Student: What are the two sequences?

The target, a nuclease from Acidobacteriota: MIWSRSEAPHGTKKGTEMTKKTQKKFRSAEETKEFSLEEFSKLTEGVIFISETDAGLEPFVEKQGTQDLRKKLISSASDFEEIPFEKFFDRLTARREWHTAADQKRTAAFSKIRKYLEKHLTDLRVVRHGKVRIDIAVFGKTPDGSFAGFRTRAVET

The starting minibinder, 89 residues long: NRQKLRLLLEQIFEIIYKAAKFFLRESSNPDAILAFNIRVEPLFQEVREFAKQGKYTRSKIRKLRDTIEDKLEEAIEEIRKEAEKKKNQ

In silico complex, binder last:
């Protein structure tokens, strides 16, 4: 081994507090199980899917009466692939003792996303479309039959 | 660019080094330490052989990292199983 690196950066101050007046709302256990695009958007914000490129996660909800998800995912049937939900997430959420702080933060973020999807959705699926530039949709069904989850992109060469 | 790819590859060497450092902290058994070091040498060699190709992408480096991390975890698990087997003799 011919290299060695060690550098400790200084921390930064946290800046902004939210000063929103809270409406008291009682939520039943059933209501906390519903998929909330607002909550999921906060979980996905700033989270990066890494391939040849970095891509953000785009949360979505599609109502049962709008079928754009199917049309977007089957425009080229020969490049369409579905993979197991667990396979997509197992590596993204794996914790390793040798991971850096940055790796651990990313793994934790994907773990929170995985838990939210598993808690709030059924029939979880991951579909990939394309060969080099790959569109990825990770989604399931909400209790009311809508489709919800996130989209991202990968470049694989 | 080529410099960023080299940094990603260097991170894989650092991963192997950190795993070894972690294992040394976790084990005081000389036989286990030796067994781990023997398993680590082929991993360094695998990364060196990959680096010699010179034509690699971020995706290929990420896949190599995945392979190396899986093999490190397997090595640690195998050594733990051997320690348990010896204890039960």
């Amino acid at each position: 081994m011919i290299w060695s690196r060690s550098e400790a950066p200084h921390g930064t101050k946290k800046g902004t507090e939210m000063t929103k007046k809270t409406q008291k709302k009682f939520r039943s256990a059933e209501e906390t199980k519903e998929f909330s695009l607002e909550e999921f958007s906060k979980l996905t914000e700033g989270v990066i899917f890494i391939s040849e490129t970095d891509a953000g996660l785009e949360p979505f909800v599609e109502k049962q009466g709008t079928q754009d998800l199917r049309k977007k995912l089957i425009s080229s049937a020969s490049d369409f692939e579905e993979i197991p939900f667990e396979k997509f997430f197992d590596r993204l959420t794996a914790r390793r003792e040798w991971h850096t702080a940055a790796d651990q933060k990313r793994t934790a973020a994907f773990s929170k996303i995985r838990k939210y999807l598993e808690k709030h959705l059924t029939d979880l699926r991951v579909v990939r479309h394309g060969k080099v530039r790959i569109d990825i949709a990770v989604f399931g069904k909400t209790p009311d039959g809508s489709f919800a989850g996130f989209r991202t992109r990968a470049v694989e060469t | 660019n080529r410099q960023k790819l080299r940094l990603l590859l260097e991170q894989i060497f650092e991963i192997i080094y950190k795993a070894a450092k972690f294992f040394l902290r976790e084990s005081s058994n000389p036989d286990a330490i030796l067994a781990f070091n023997i398993r680590v040498e082929p991993l360094f060699q695998e990364v060196r052989e990959f680096a010699k190709q010179g034509k690699y992408t971020r995706s290929k480096i990420r896949k190599l990292r995945d392979t190396i991390e899986d093999k490190l975890e397997e090595a640690i698990e195998e050594i733990r199983k051997e320690a348990e087997k010896k204890k039960n003799q």

And where do they meet?

Tutor: Binder helices 1 and 3 flank the target's W98, in a loop running from R96 to T100. Helix 3 also forms salt bridges with target R91, R96 and D103, and its beginning lies against target I50 to D54 and V155 to T157. All structures and outcomes here are computed, with each mutation's effect inferred from a predicted complex rather than measured.

Student: What does E10Q do?

Tutor: It ranks lower than the start, which remains the baseline. Binder E10, in helix 1, has no steady contact with the target, yet the glutamine version cannot be placed confidently. The contacts don't explain why.

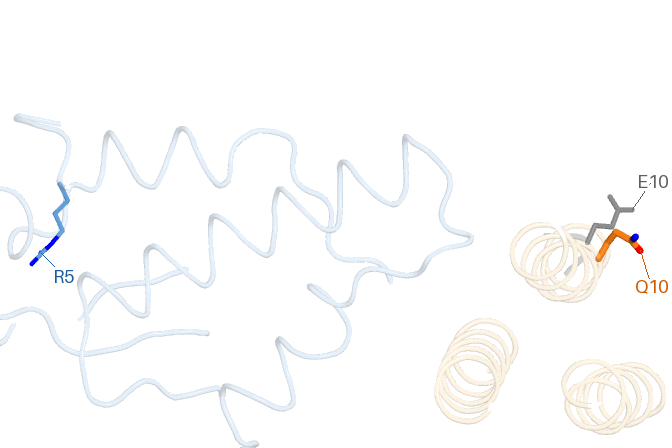
E10Q near target R5, with the old side chain gray, the new one orange and the target's residues blue. In every panel, a dashed line is a polar contact in that particular model; the discussion ignores those that don't recur across predictions.

Student: And R62L, in helix 3?

Tutor: That ranks higher and becomes the baseline. The arginine touches target I50 but sits near another positive charge, target R106. Leucine rests against target S51 instead, and relief from repulsion plausibly helps. The pose also shifts: binder S59 gains a hydrogen bond to target E52, while binder E69 loses its bonds to target R96 and H99.

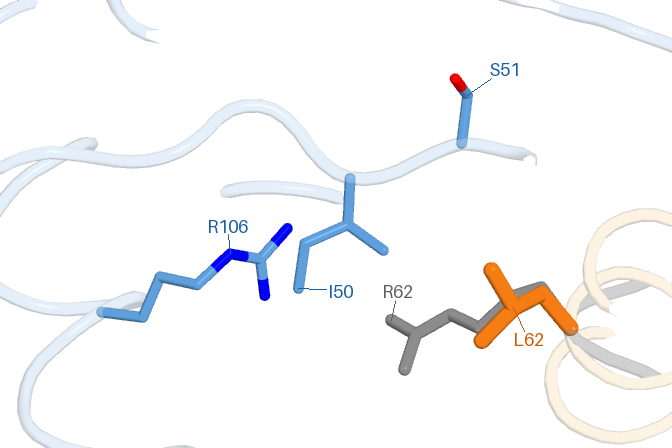
R62L with target I50, S51 and R106.

Student: How about F22V, in helix 1?

Tutor: The ranking holds about level, so the baseline keeps F22. Both side chains touch target E97, suggesting the ring is dispensable. A shift in pose restores binder E69's hydrogen bond to target H99 but brings binder E26 near the like-charged E97.

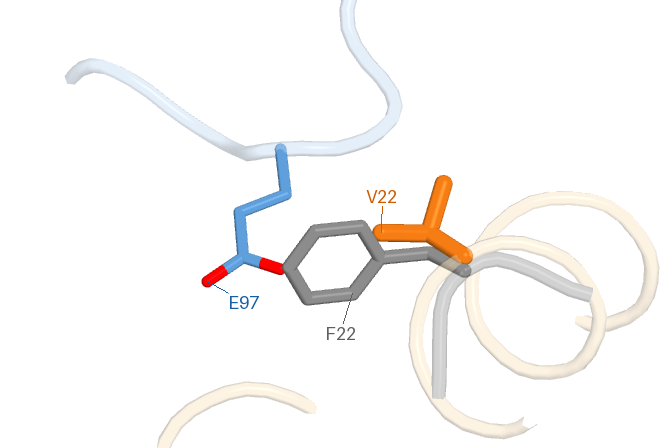
F22V with target E97.

Student: What happens with E73N, in helix 3?

Tutor: It ranks far lower and is dropped. In this baseline, E73 only grazes target R96 and W98, but with asparagine the predicted arrangement becomes uncertain. Such light contacts hardly account for so large a fall.

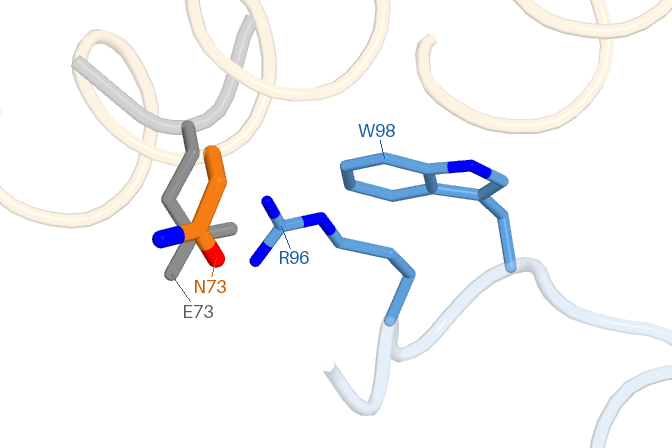
E73N with target R96 and W98.

Student: What about I15F, A19R and L72M together?

Tutor: This design also ranks far lower, and none of it is kept. All three original residues nestle against target W98, and the variant has no reliable placement. Bulkier groups may crowd the tryptophan, though no one mutation can be blamed.

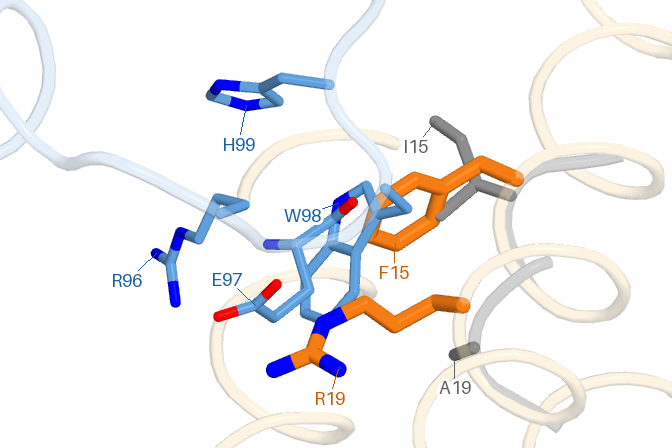
A19R and I15F laid onto the earlier pose, with target R96, E97, W98 and H99.

Student: And R58K, S59A and E69L, all in helix 3?

Tutor: Far lower again, so the baseline stands. Binder R58 pairs with target D54, S59 hydrogen-bonds to target E52 and V155, and E69 to target W98. Lysine retains the charge, but alanine and leucine lack side-chain hydrogen bonding. That may be why no dependable pose emerges, though the effects aren't separated.

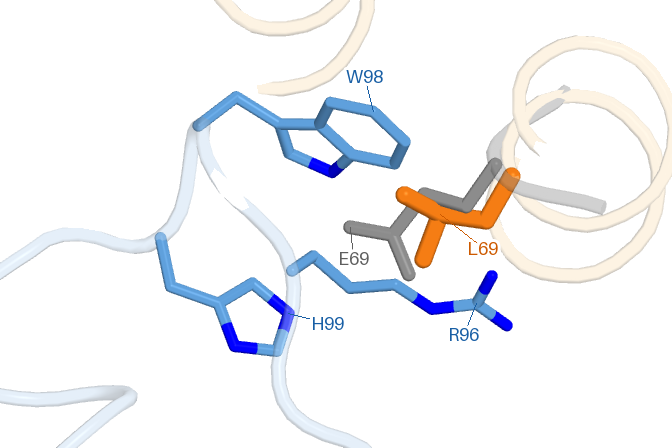
E69L laid onto the earlier pose, with target R96, W98 and H99.

Student: What comes of combining F22V, R58K and I76M?

Tutor: The combination ranks higher, and all three enter the baseline. V22 still touches target E97, while K58 keeps the salt bridge to target D54 and lies along S51 and E52. In helix 3, flexible M76 settles against target W98, which isoleucine only brushes. The pose shifts, pairing binder R80 with target E97, although binder E26 also approaches that acid. Fuller cover of the tryptophan may help, but the credit belongs to the set.

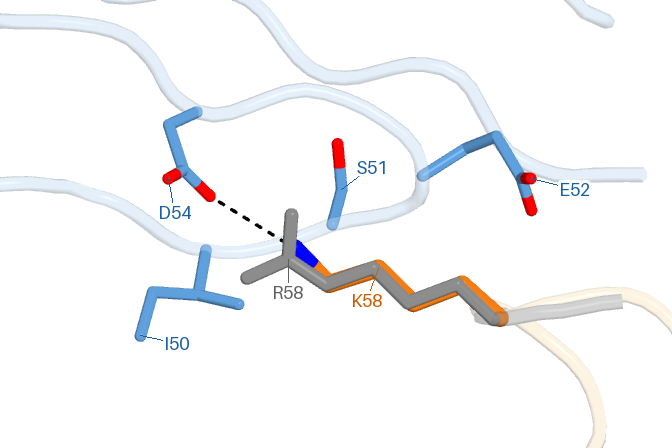
R58K with target I50, S51, E52 and D54, the old binder laid onto the new pose.

Student: Where does I15M land?

Tutor: It ranks lower, so I15 stays. Either residue contacts target W98. Perhaps the stiffer, branched isoleucine fits the ring better, but the contacts show no difference.

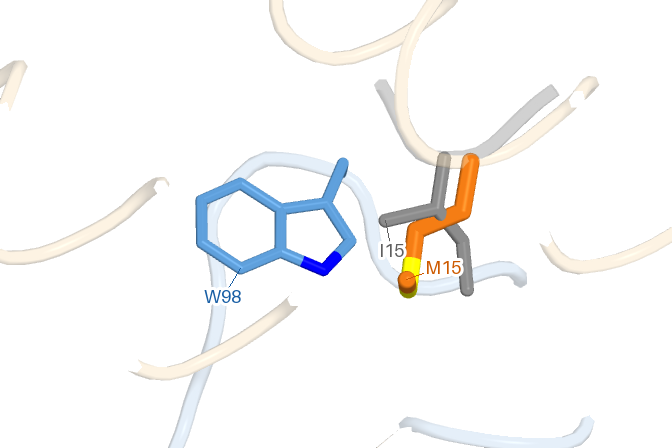
I15M with target W98.

Student: And I15M with A20S and D66A?

Tutor: That ranks far lower and is discarded. M15 still meets target W98, and binder position 20 makes no steady contact either way. A66, in helix 3, touches target R91 but cannot form the aspartate's salt bridge. Binder E69 pairs with R91 instead, abandoning target R96 and W98. This rearrangement may deepen the loss seen with I15M alone, though D66A isn't isolated.

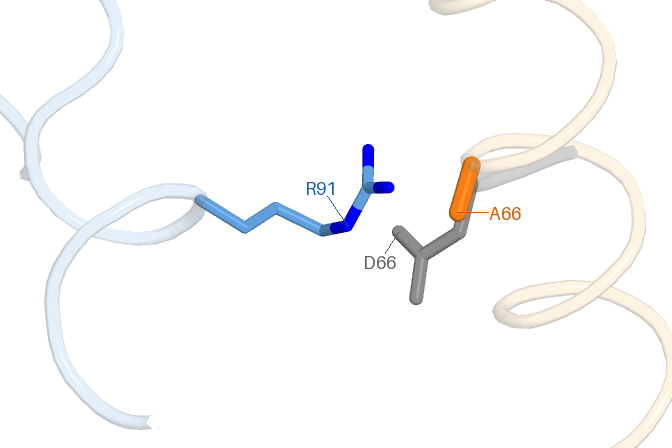
D66A with target R91.

Student: How does L62V fare?

Tutor: It ranks far lower, and leucine is retained. Valine gives up the contact with target S51 and scarcely reaches I50, while binder S59 loses hydrogen bonds to target E52 and V155. Being uncharged is apparently not enough here. Length probably matters, and valine also suits helices less well.

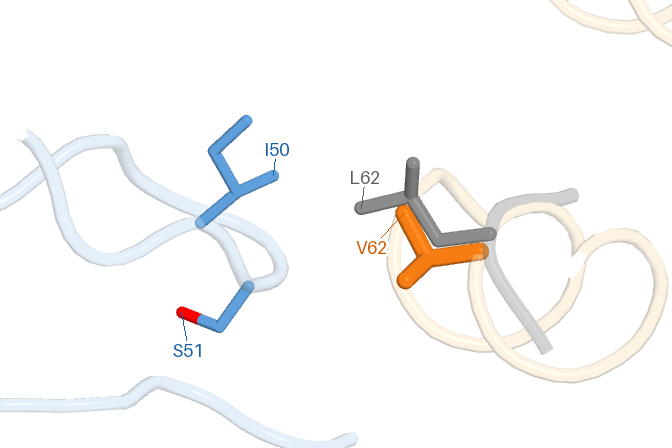
L62V with target I50 and S51.

Student: What about F13A, N37L and L72Q?

Tutor: Together they rank far lower, leaving the baseline unchanged. Binder positions 13 and 37, in helices 1 and 2, have no steady target contact before or after. Q72 still touches target W98, but puts a polar amide where leucine offers a hydrophobic surface. That could be the cost, as could changes within the binder's own fold.

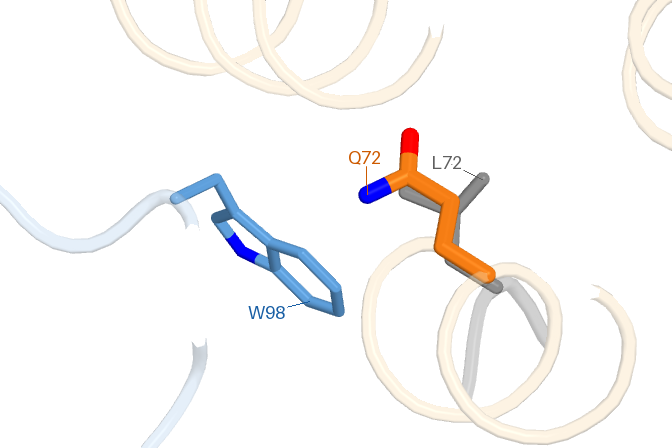
L72Q with target W98.

Student: And S59Y?

Tutor: Tyrosine ranks higher and joins the baseline. Serine's hydrogen bonds to the target E52 side chain and V155 backbone go, while the binder's backbone bond to E52 remains. The ring lies against target E52 and E156, and the tyrosine hydrogen-bonds to E156. That broader contact seems to outweigh the losses, which include binder T57's hydrogen bond to target T157.

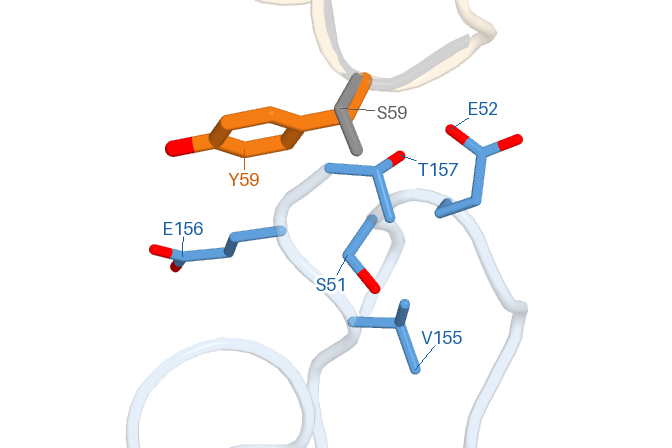
S59Y with target S51, E52, V155, E156 and T157.

Student: What does E73N do on this baseline?

Tutor: This time the ranking barely moves, and E73 stays. The glutamate now has a salt bridge with target R96, which asparagine reduces to simple contact. The mutations adopted since the earlier E73N design may make the interface more tolerant, so an outcome can depend on its background.

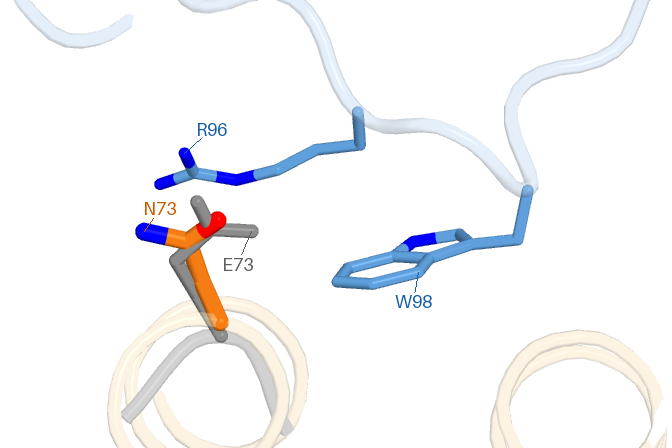
E73N with target R96 and W98.

Student: And Y59D, E69D and E73N together?

Tutor: They rank far lower and are not adopted. D59 hydrogen-bonds to the target T157 backbone, but loses the ring's contact with E52 and brings negative charge beside target E52 and E156. The shorter D69 bonds with target R96, W98 and H99, while binder positions 70 and 73 lose their salt bridges to R96. Since E73N alone is tolerated, suspicion falls on the aspartates or the combination.

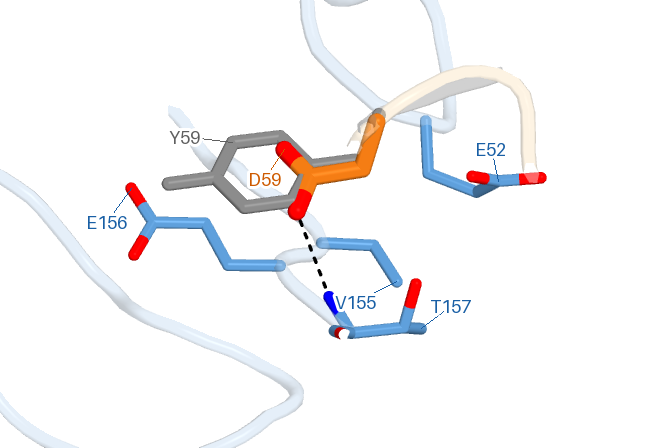
Y59D with target E52, V155, E156 and T157.

Student: What about E73S?

Tutor: It ranks about the same, so the baseline is unchanged. Serine replaces the salt bridge to target R96 with a hydrogen bond. The charge seems optional here, perhaps because binder D70 already pairs with that arginine.

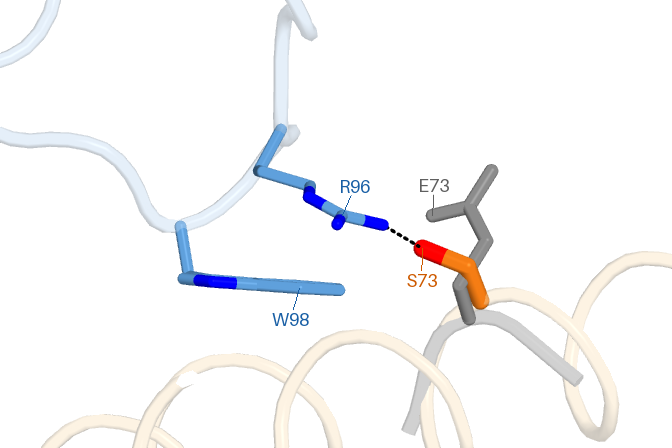
E73S with target R96 and W98.

Student: Which design is best overall?

Tutor: The one carrying F22V, R58K, S59Y, R62L and I76M. It ranks far higher than the start, with a confidently predicted interface.

Its sequence is: NRQKLRLLLEQIFEIIYKAAKVFLRESSNPDAILAFNIRVEPLFQEVREFAKQGKYTKYKILKLRDTIEDKLEEAMEEIRKEAEKKKNQ

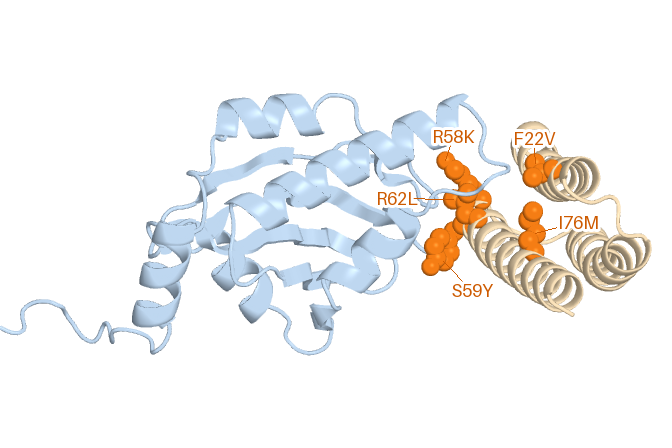
The final complex, with the target pale blue, the binder pale orange and side chains that differ from the start as orange spheres.

Student: So what does this target want from a binder?

Tutor: The predictions favor a largely hydrophobic cradle for target W98, built from binder I15, K18, A19, L72 and M76, with E69 supplying a hydrogen bond. They favor acids at binder 66 and 70 facing target R91 and R96, and positive residues at 58, 65 and 80 facing target D54, D103 and E97, though these pairs are not tested singly. The clearest individual gains are leucine at binder 62, against target S51, and tyrosine at 59, against target E52 and E156.

Binder position 22 accepts a smaller side chain, and 73 accepts neutral polar ones, though only in the final background. The predictions argue against arginine or valine at 62, methionine at 15 and glutamine at 10. More tentatively, since the evidence comes from combinations, they disfavor crowding target W98, making binder 72 polar, removing the acid at 66 or 69, and adding one at 59.